# Side-chain replacements in a nanobody against an actinomycete peptidase

The target is a peptidase from Actinomycetes. Its site is built from helices and neighbouring loops, where many acidic side chains lie among aliphatic ones. The binder is a nanobody of 123 residues.

Target sequence: MATRAEAFDDLVADTAQRFRGVLGKRWAGIEFAVEDVPPSDPAGWEDAVPLARLWPAQGPLPARIVVYRRPIETIVRGGDHVELVHEVMVEQVALLLGVDPDEVDPDRR

Starting nanobody: EVQLVESGGGLVQAGGSLRLFCAASGFTFSSYAMSWLRQAPGKRREWVALIYASGYTRYADSVKDRFTISRDNAKNTVSLQMNSLKPEDTAIYFCARILSGEILMGDGPYIYWGQGTQVTVSS

In silico complex, binder last:
């Protein structure tokens, strides 16, 4: 039986796969990751904590899209976080590619 | 081009209520998170409330349980219902289009805001 953290990781991985087509050749150069909390100020700003972040490629290191688990879980409070995870990942992919979210979101028409 | 126009501000006594509106145009409204920010005289702009494209909401602690953000995707509007108003809520209120991942970073290329609407709460 998957733990809550494992289920969240699986959701992010499954969601990331949906961008394979739009990312094309760039797919191999992007790392999708989950972290529990943002690194910059975990004890600070309770009002406005990031849900995801894009880290551009740095030399040999791939671009990295990180989804933050605990902030998202706090917002959904036991509800279904599939839509919010999808929304934030679409936004990071759109930012990476320099396009509108509608251009990369397989669910938006 | 992206346009955001705030309205509904005014003068109200402490304990009263106001409802702010933001009319959006020039983009696919239903695809973006929307936010309210405010700026009091001599203070830095601060985040007030956010509604994601998915419908989930977040609030600054100072307004939680008193303010309600909502959106109407058919009318391309976001609104802010403000109850139990306090003098410290006095500010210019701005509507903003944001990316959910950029709410804390502020100055991203996809952040747009309007001219603002003045809310004044008398004691």
């Amino acid at each position: 039986m998957a733990t809550r953290a494992e289920a969240f990781d699986d959701l992010v991985a499954d969601t990331a796969q949906r961008f394979r087509g739009v990312l094309g050749k760039r797919w191999a150069g992007i790392e999708f990751a989950v972290e529990d909390v943002p690194p910059s100020d975990p004890a600070g700003w309770e009002d406005a904590v990031p849900l995801a972040r894009l880290w551009p490629a740095q030399g040999p290191l791939p671009a990295r899209i990180v989804v933050y688990r605990r902030p998202i879980e706090t917002i959904v409070r036991g509800g279904d976080h599939v839509e919010l995870v999808h929304e934030v990942m679409v936004e990071q992919v759109a930012l990476l590619l320099g396009v509108d979210p509608d251009e990369v979101d397989p669910d938006r028409r | 081009e992206v346009q955001l126009v705030e309205s509904g501000g005014g003068l109200v006594q402490a304990g009263g209520s106001l409802r702010l509106f933001c009319a959006a145009s020039g983009f696919t409204f239903s695809s973006y998170a929307m936010s309210w920010l405010r700026q009091a005289p001599g203070k830095r702009r601060e985040w007030v409330a956010l509604i994601y494209a998915s419908g989930y909401t977040r609030y600054a602690d100072s307004v939680k349980d008193r303010f309600t953000i909502s959106r109407d995707n058919a009318k391309n509007t976001v609104s802010l219902q403000m109850n139990s108003l306090k003098p410290e809520d006095t500010a210019i209120y701005f509507c903003a289009r944001i990316l959910s991942g950029e709410i804390l970073m502020g100055d991203g290329p996809y952040i747009y805001w309007g001219q603002g609407t003045q809310v004044t709460v008398s004691s």

All structures and binding outcomes described here are computed, not measured. Residues are numbered sequentially along each chain, without an antibody numbering scheme. Each step alters the parent sequence, meaning the best nanobody so far, and only predicted improvements are carried forward.

## Step 1: L104I

Computed against the parent sequence, L104I is about flat for binding. In CDR3, leucine rests against target A48, V49 and P50, whereas isoleucine only grazes target W45 and A48. Binder S31 also switches its hydrogen bond from target D102 to R108. The leucine's packing appears dispensable, but the replacement offers no gain and is dropped.

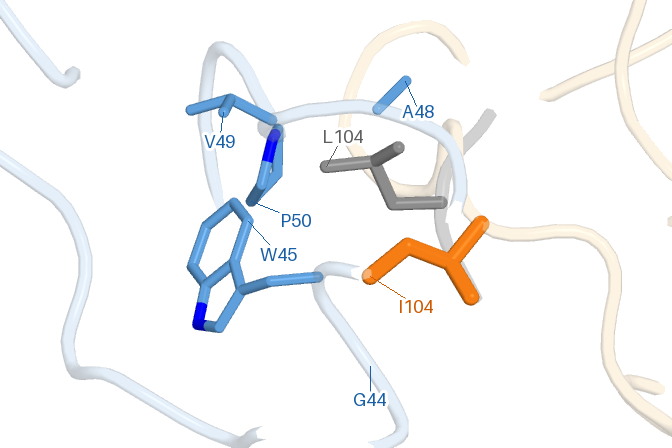
L104I, with the old side chain in gray, the new one in orange, and target G44, W45, A48, V49 and P50 in blue. These views use one predicted model apiece and draw its polar contacts as dashes; the text counts only contacts that most of the models share.

## Step 2: S54E

As a variant of the parent sequence, S54E is predicted to be a far weaker binder. This CDR2 serine touches target E83 and hydrogen-bonds to target E87 through both side chain and backbone. The variant has no reliable pose, plausibly because it brings a carboxylate up against these acids.

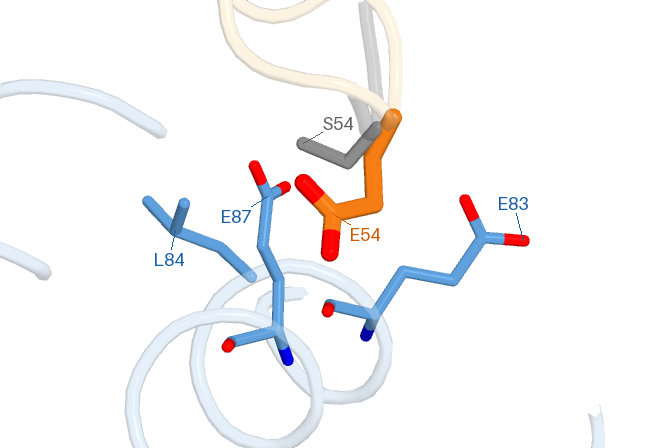
S54E overlaid on the parent's pose, beside target E83, L84 and E87.

## Step 3: R58T

Placed in the parent sequence, R58T shifts modelled binding sharply for the worse. The CDR2 arginine hydrogen-bonds to the backbone of target V49 and lies against target I75. No dependable complex emerges with threonine, which may be too short to reach these partners.

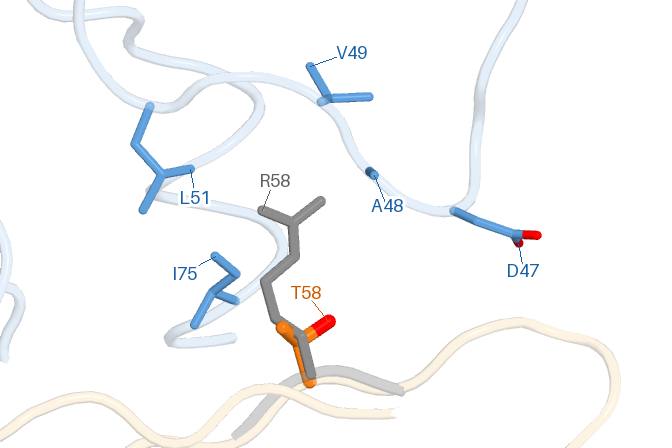
R58T superimposed on the parent's pose, near target A48, V49 and I75.

## Step 4: S100R

Predicted affinity is compromised by S100R. The CDR3 serine hydrogen-bonds to target E87 and E91, and its backbone also bonds to the latter. Arginine might seem a natural partner for these acids, yet the variant cannot be placed with confidence, suggesting that fit matters more here than charge.

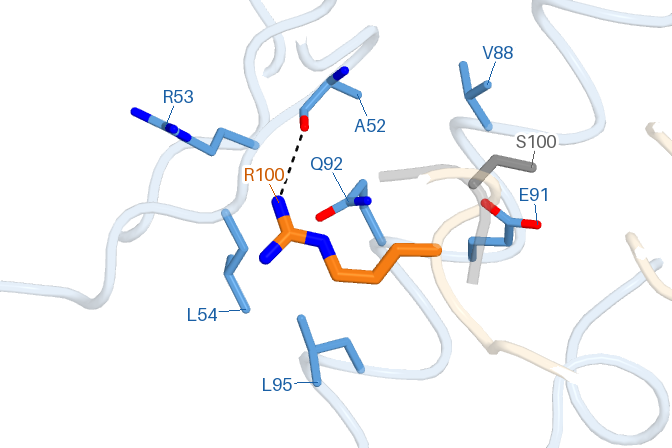
S100R with target V88, E91, Q92 and L95.

## Step 5: R58Q

Computed against the parent sequence, R58Q is strongly positive for binding and is adopted. Glutamine keeps both the hydrogen bond to the target V49 backbone and the contact with target I75. Elsewhere, binder L104 gains a backbone hydrogen bond with target G44 and contact with target R53, and binder L99 meets target P101, while binder T28 and Y52 lose some packing.

Unlike threonine, glutamine apparently has enough reach. The unchanged local contacts do not explain its advantage over arginine, which may lie in the wider adjustment of the interface.

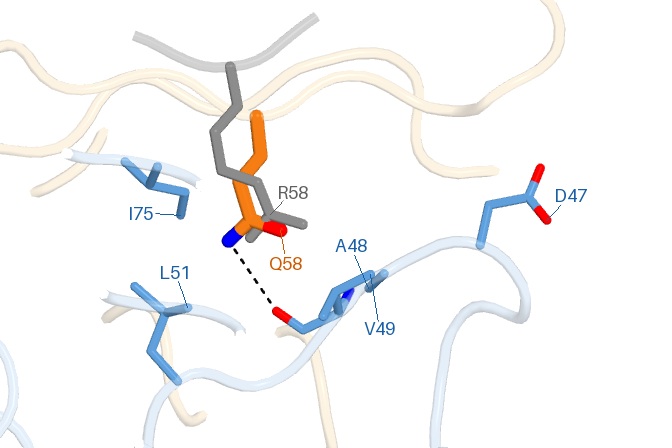
R58Q among target D47, A48, V49, L51 and I75.

## Step 6: S100H+G106I

The S100H+G106I variant is expected to bind more weakly than the parent sequence. Histidine touches target E87 and E91 and hydrogen-bonds to the former, but gives up the serine's bonds to the latter. Further along CDR3, glycine brushes target G44 and W45, while isoleucine finds no lasting partner. Binder L104 also loses its newly gained contacts. Either replacement could be responsible.

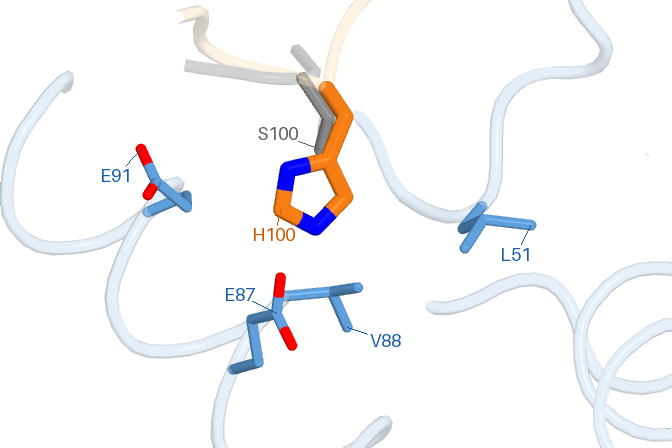
S100H beside target L51, E87, V88 and E91.

## Step 7: S54A+M105G

Introduced together, S54A+M105G shift predicted binding favorably, and both join the parent sequence. Alanine loses the hydroxyl bond to target E87 but retains the backbone bond and the contact with target E83. In CDR3, glycine removes the methionine's faint contact with target A43 and G44. Binder Q58 gains packing against target A48, while binder L37, W47 and I103 lose theirs against target W45.

The serine hydroxyl seems unnecessary, although the contacts do not clearly explain the gain and neither replacement can be credited alone.

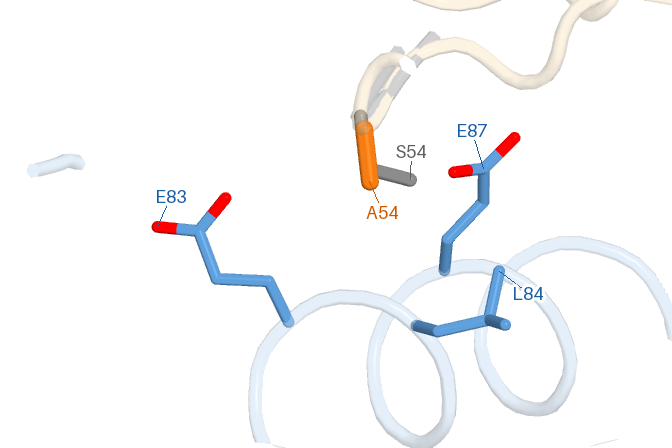
S54A next to target E83, L84 and E87.

## Step 8: A53Y

With A53Y, modelled affinity is compromised. The CDR2 alanine lies against target E87 and bonds to it through the backbone. Tyrosine preserves both interactions and adds contact with target R108, so the contacts leave the decline unexplained.

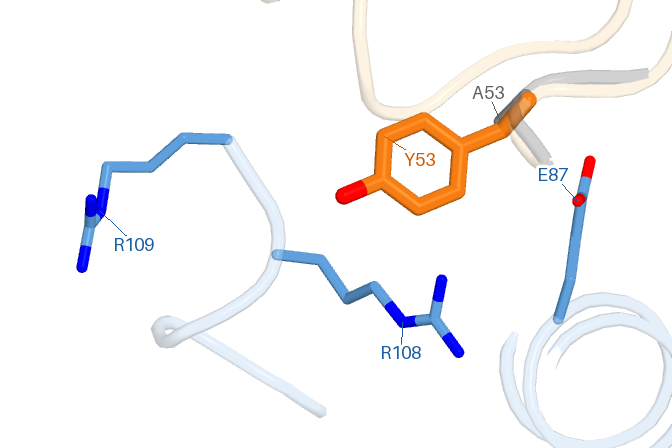
A53Y with target E87, R108 and R109.

## Step 9: A53R

Relative to the parent sequence, A53R computes as positive for binding and is carried forward. Arginine keeps the alanine's interactions with target E87 and adds a salt bridge to target D105, despite approaching the like charge of target R108. Since tyrosine's bulk does not help here, charge pairing is the likely benefit.

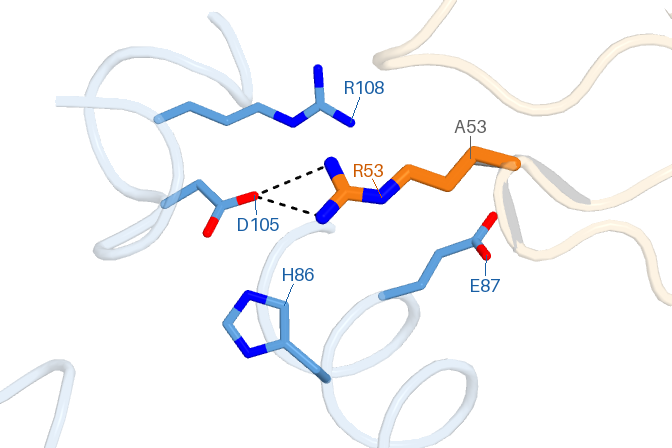
A53R among target H86, E87, D105 and R108.

## Step 10: Y52F

As a variant of the parent sequence, Y52F is a weaker predicted binder. Either ring at this CDR2 position sits against target L51, I75, L84 and E87, but with phenylalanine, binder Q58 loses its packing against target A48 and V49. The hydroxyl has no evident bonding partner on the target, so it may help position the loop indirectly.

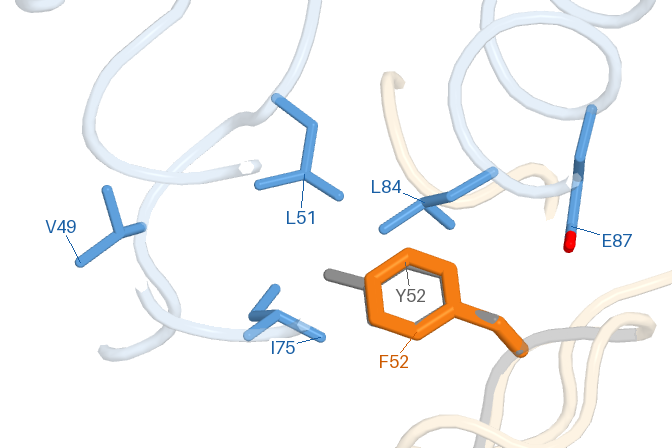
Y52F with target L51, I75, L84 and E87.

## Step 11: Y32N

Y32N, placed in the parent sequence, causes a large unfavorable shift in computed binding. The CDR1 tyrosine hydrogen-bonds to target D100 and leans on target P101, whereas asparagine merely skims the proline. Binder Y110 also loses its bonds to the backbone of target A94 and V99. New contacts, including a salt bridge from binder E102 to target R53, do not compensate. Tyrosine's length and flat face probably both matter.

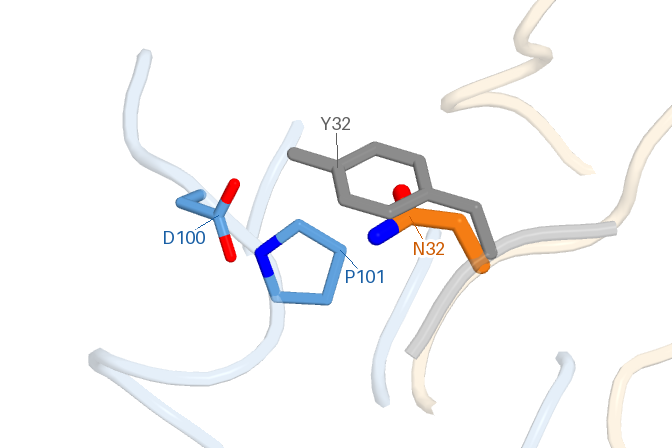
Y32N beside target D100 and P101.

## Step 12: Y52E

Predicted affinity is severely compromised by Y52E. The ring that contacts target L51, I75 and L84 is gone, and no trustworthy pose is found. A carboxylate would presumably be costly to bury among these nonpolar residues and would be repelled by target E87.

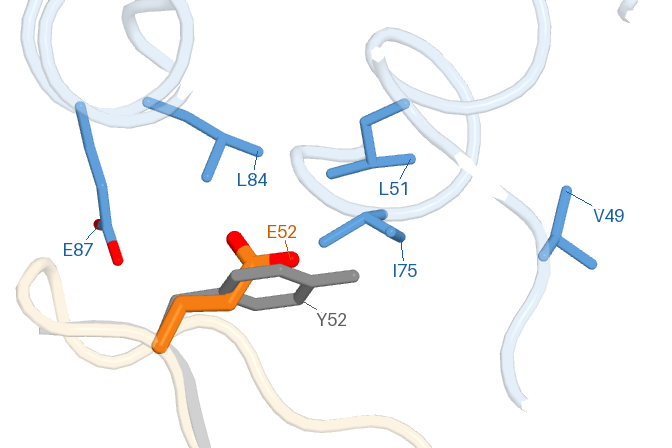
Y52E laid onto the parent's pose, among target L51, I75, L84 and E87.

## Step 13: L99Y+I103S

Computed against the parent sequence, L99Y+I103S is negative for binding. In CDR3, tyrosine retains the leucine's contacts with target E91 and L95, reaches target P101 and bonds to the target V99 backbone. Serine turns a glancing contact with target D47 into a hydrogen bond.

However, binder Y110 loses its bonds to the backbone of target A94 and V99, and binder Q58 loses packing against target V49. The new interactions may displace better ones, though the two replacements cannot be judged separately.

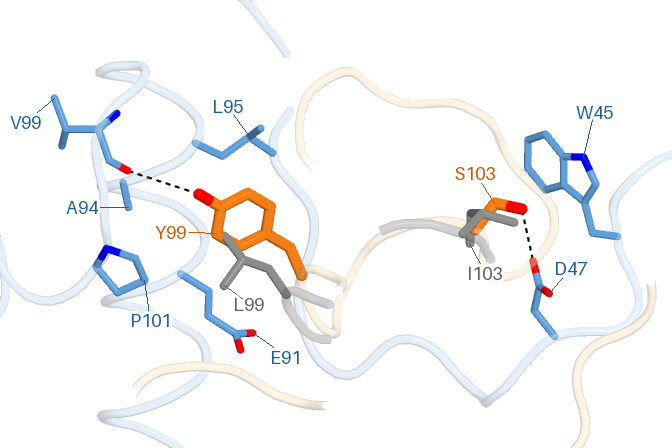
L99Y+I103S with target D47, E91, L95, V99 and P101.

## Step 14: Y56L

The Y56L variant is modelled as a much weaker binder than the parent sequence. This CDR2 tyrosine covers target I75, V76 and L84. Leucine no longer reaches the valine, and binder Q58 loses packing against target A48 and V49. Hydrophobicity alone seems insufficient without the breadth of the ring.

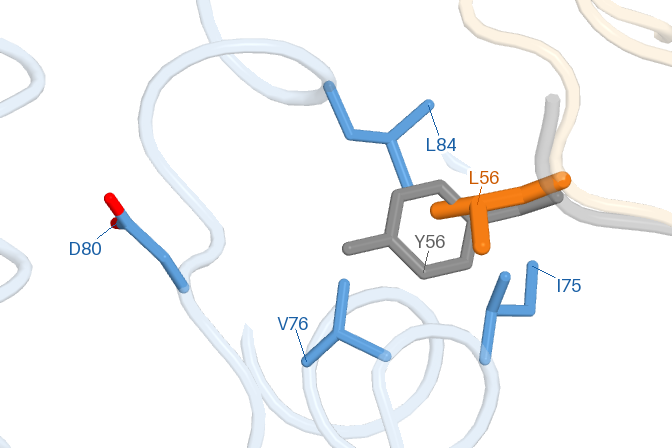
Y56L near target I75, V76, D80 and L84.

## Step 15: Y56D

In the parent sequence, Y56D shifts expected binding very unfavorably. The tyrosine's cover over target I75, V76 and L84 is removed, and no convincing complex results. Short and charged, aspartate is probably a poor match for this nonpolar patch.

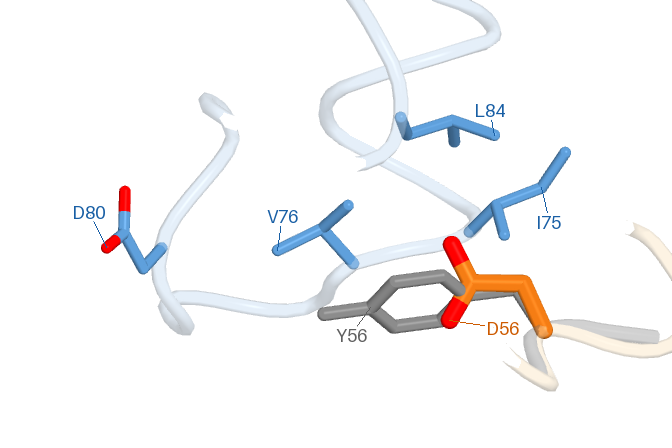
Y56D overlaid on the parent's pose, near target I75, V76, D80 and L84.

## Step 16: S100F

Computed affinity is compromised by S100F. Phenylalanine contacts target P50 and L51, and its backbone bonds to target E91 and Q92, but the serine's side-chain bond to target E91 disappears. Binder Q58 and Y110 also lose some packing. Together with the arginine and histidine variants, this suggests a preference for a small hydrogen-bonding residue.

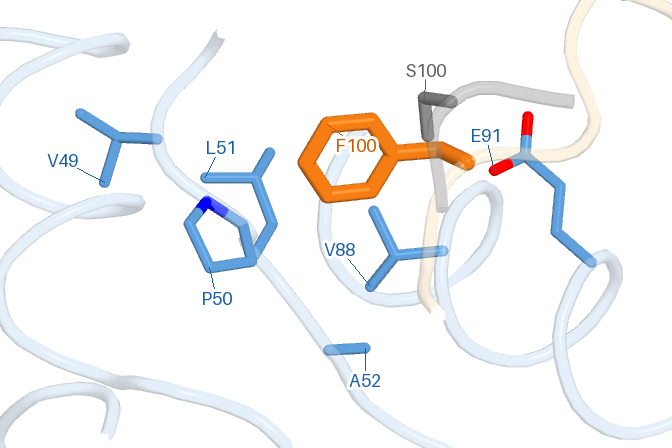
S100F among target P50, L51, V88 and E91.

## The resulting design

The best design overall carries R53, A54, Q58 and G105, from A53R+S54A+R58Q+M105G, and is predicted to bind far better than the starting nanobody, with a confidently modelled interface.

Final nanobody: EVQLVESGGGLVQAGGSLRLFCAASGFTFSSYAMSWLRQAPGKRREWVALIYRAGYTQYADSVKDRFTISRDNAKNTVSLQMNSLKPEDTAIYFCARILSGEILGGDGPYIYWGQGTQVTVSS

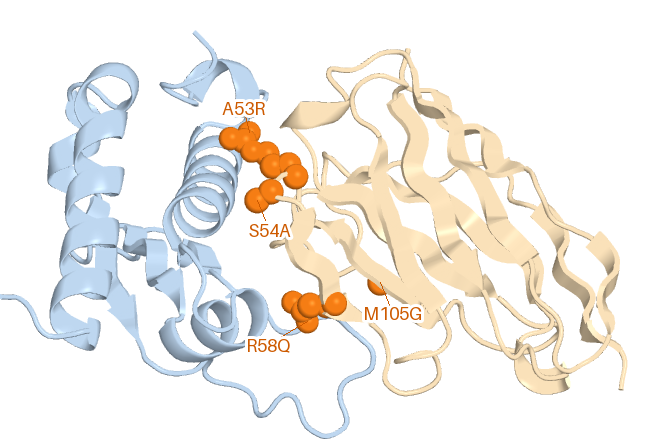
The whole final complex, with the target in pale blue, the binder in pale orange and side chains that differ from the start as orange spheres.

## What this target wants from a binder

The predictions favor an interface centred on CDR2. Binder Y52 and Y56 cover the nonpolar patch around target I75 and L84, and tyrosine outperforms every alternative tried at both positions. Glutamine at binder position 58 reaches the target V49 backbone, arginine at 53 pairs with target D105, and a small neutral residue at 54 fits beside target E87. In the other loops, the models favor binder Y32 against target D100 and P101, and binder S100 bonded to target E91. The bonds from binder Y110 to the target backbone also appear worth preserving.

The predictions disfavor acids at binder positions 52, 54 and 56, bulk at 100, smaller substitutes for the tyrosines, and a side chain as short as threonine at 58. Although the site is acidic, added positive charge seems to help only where it fits, and a new contact can cost more than it gains if established ones are disturbed.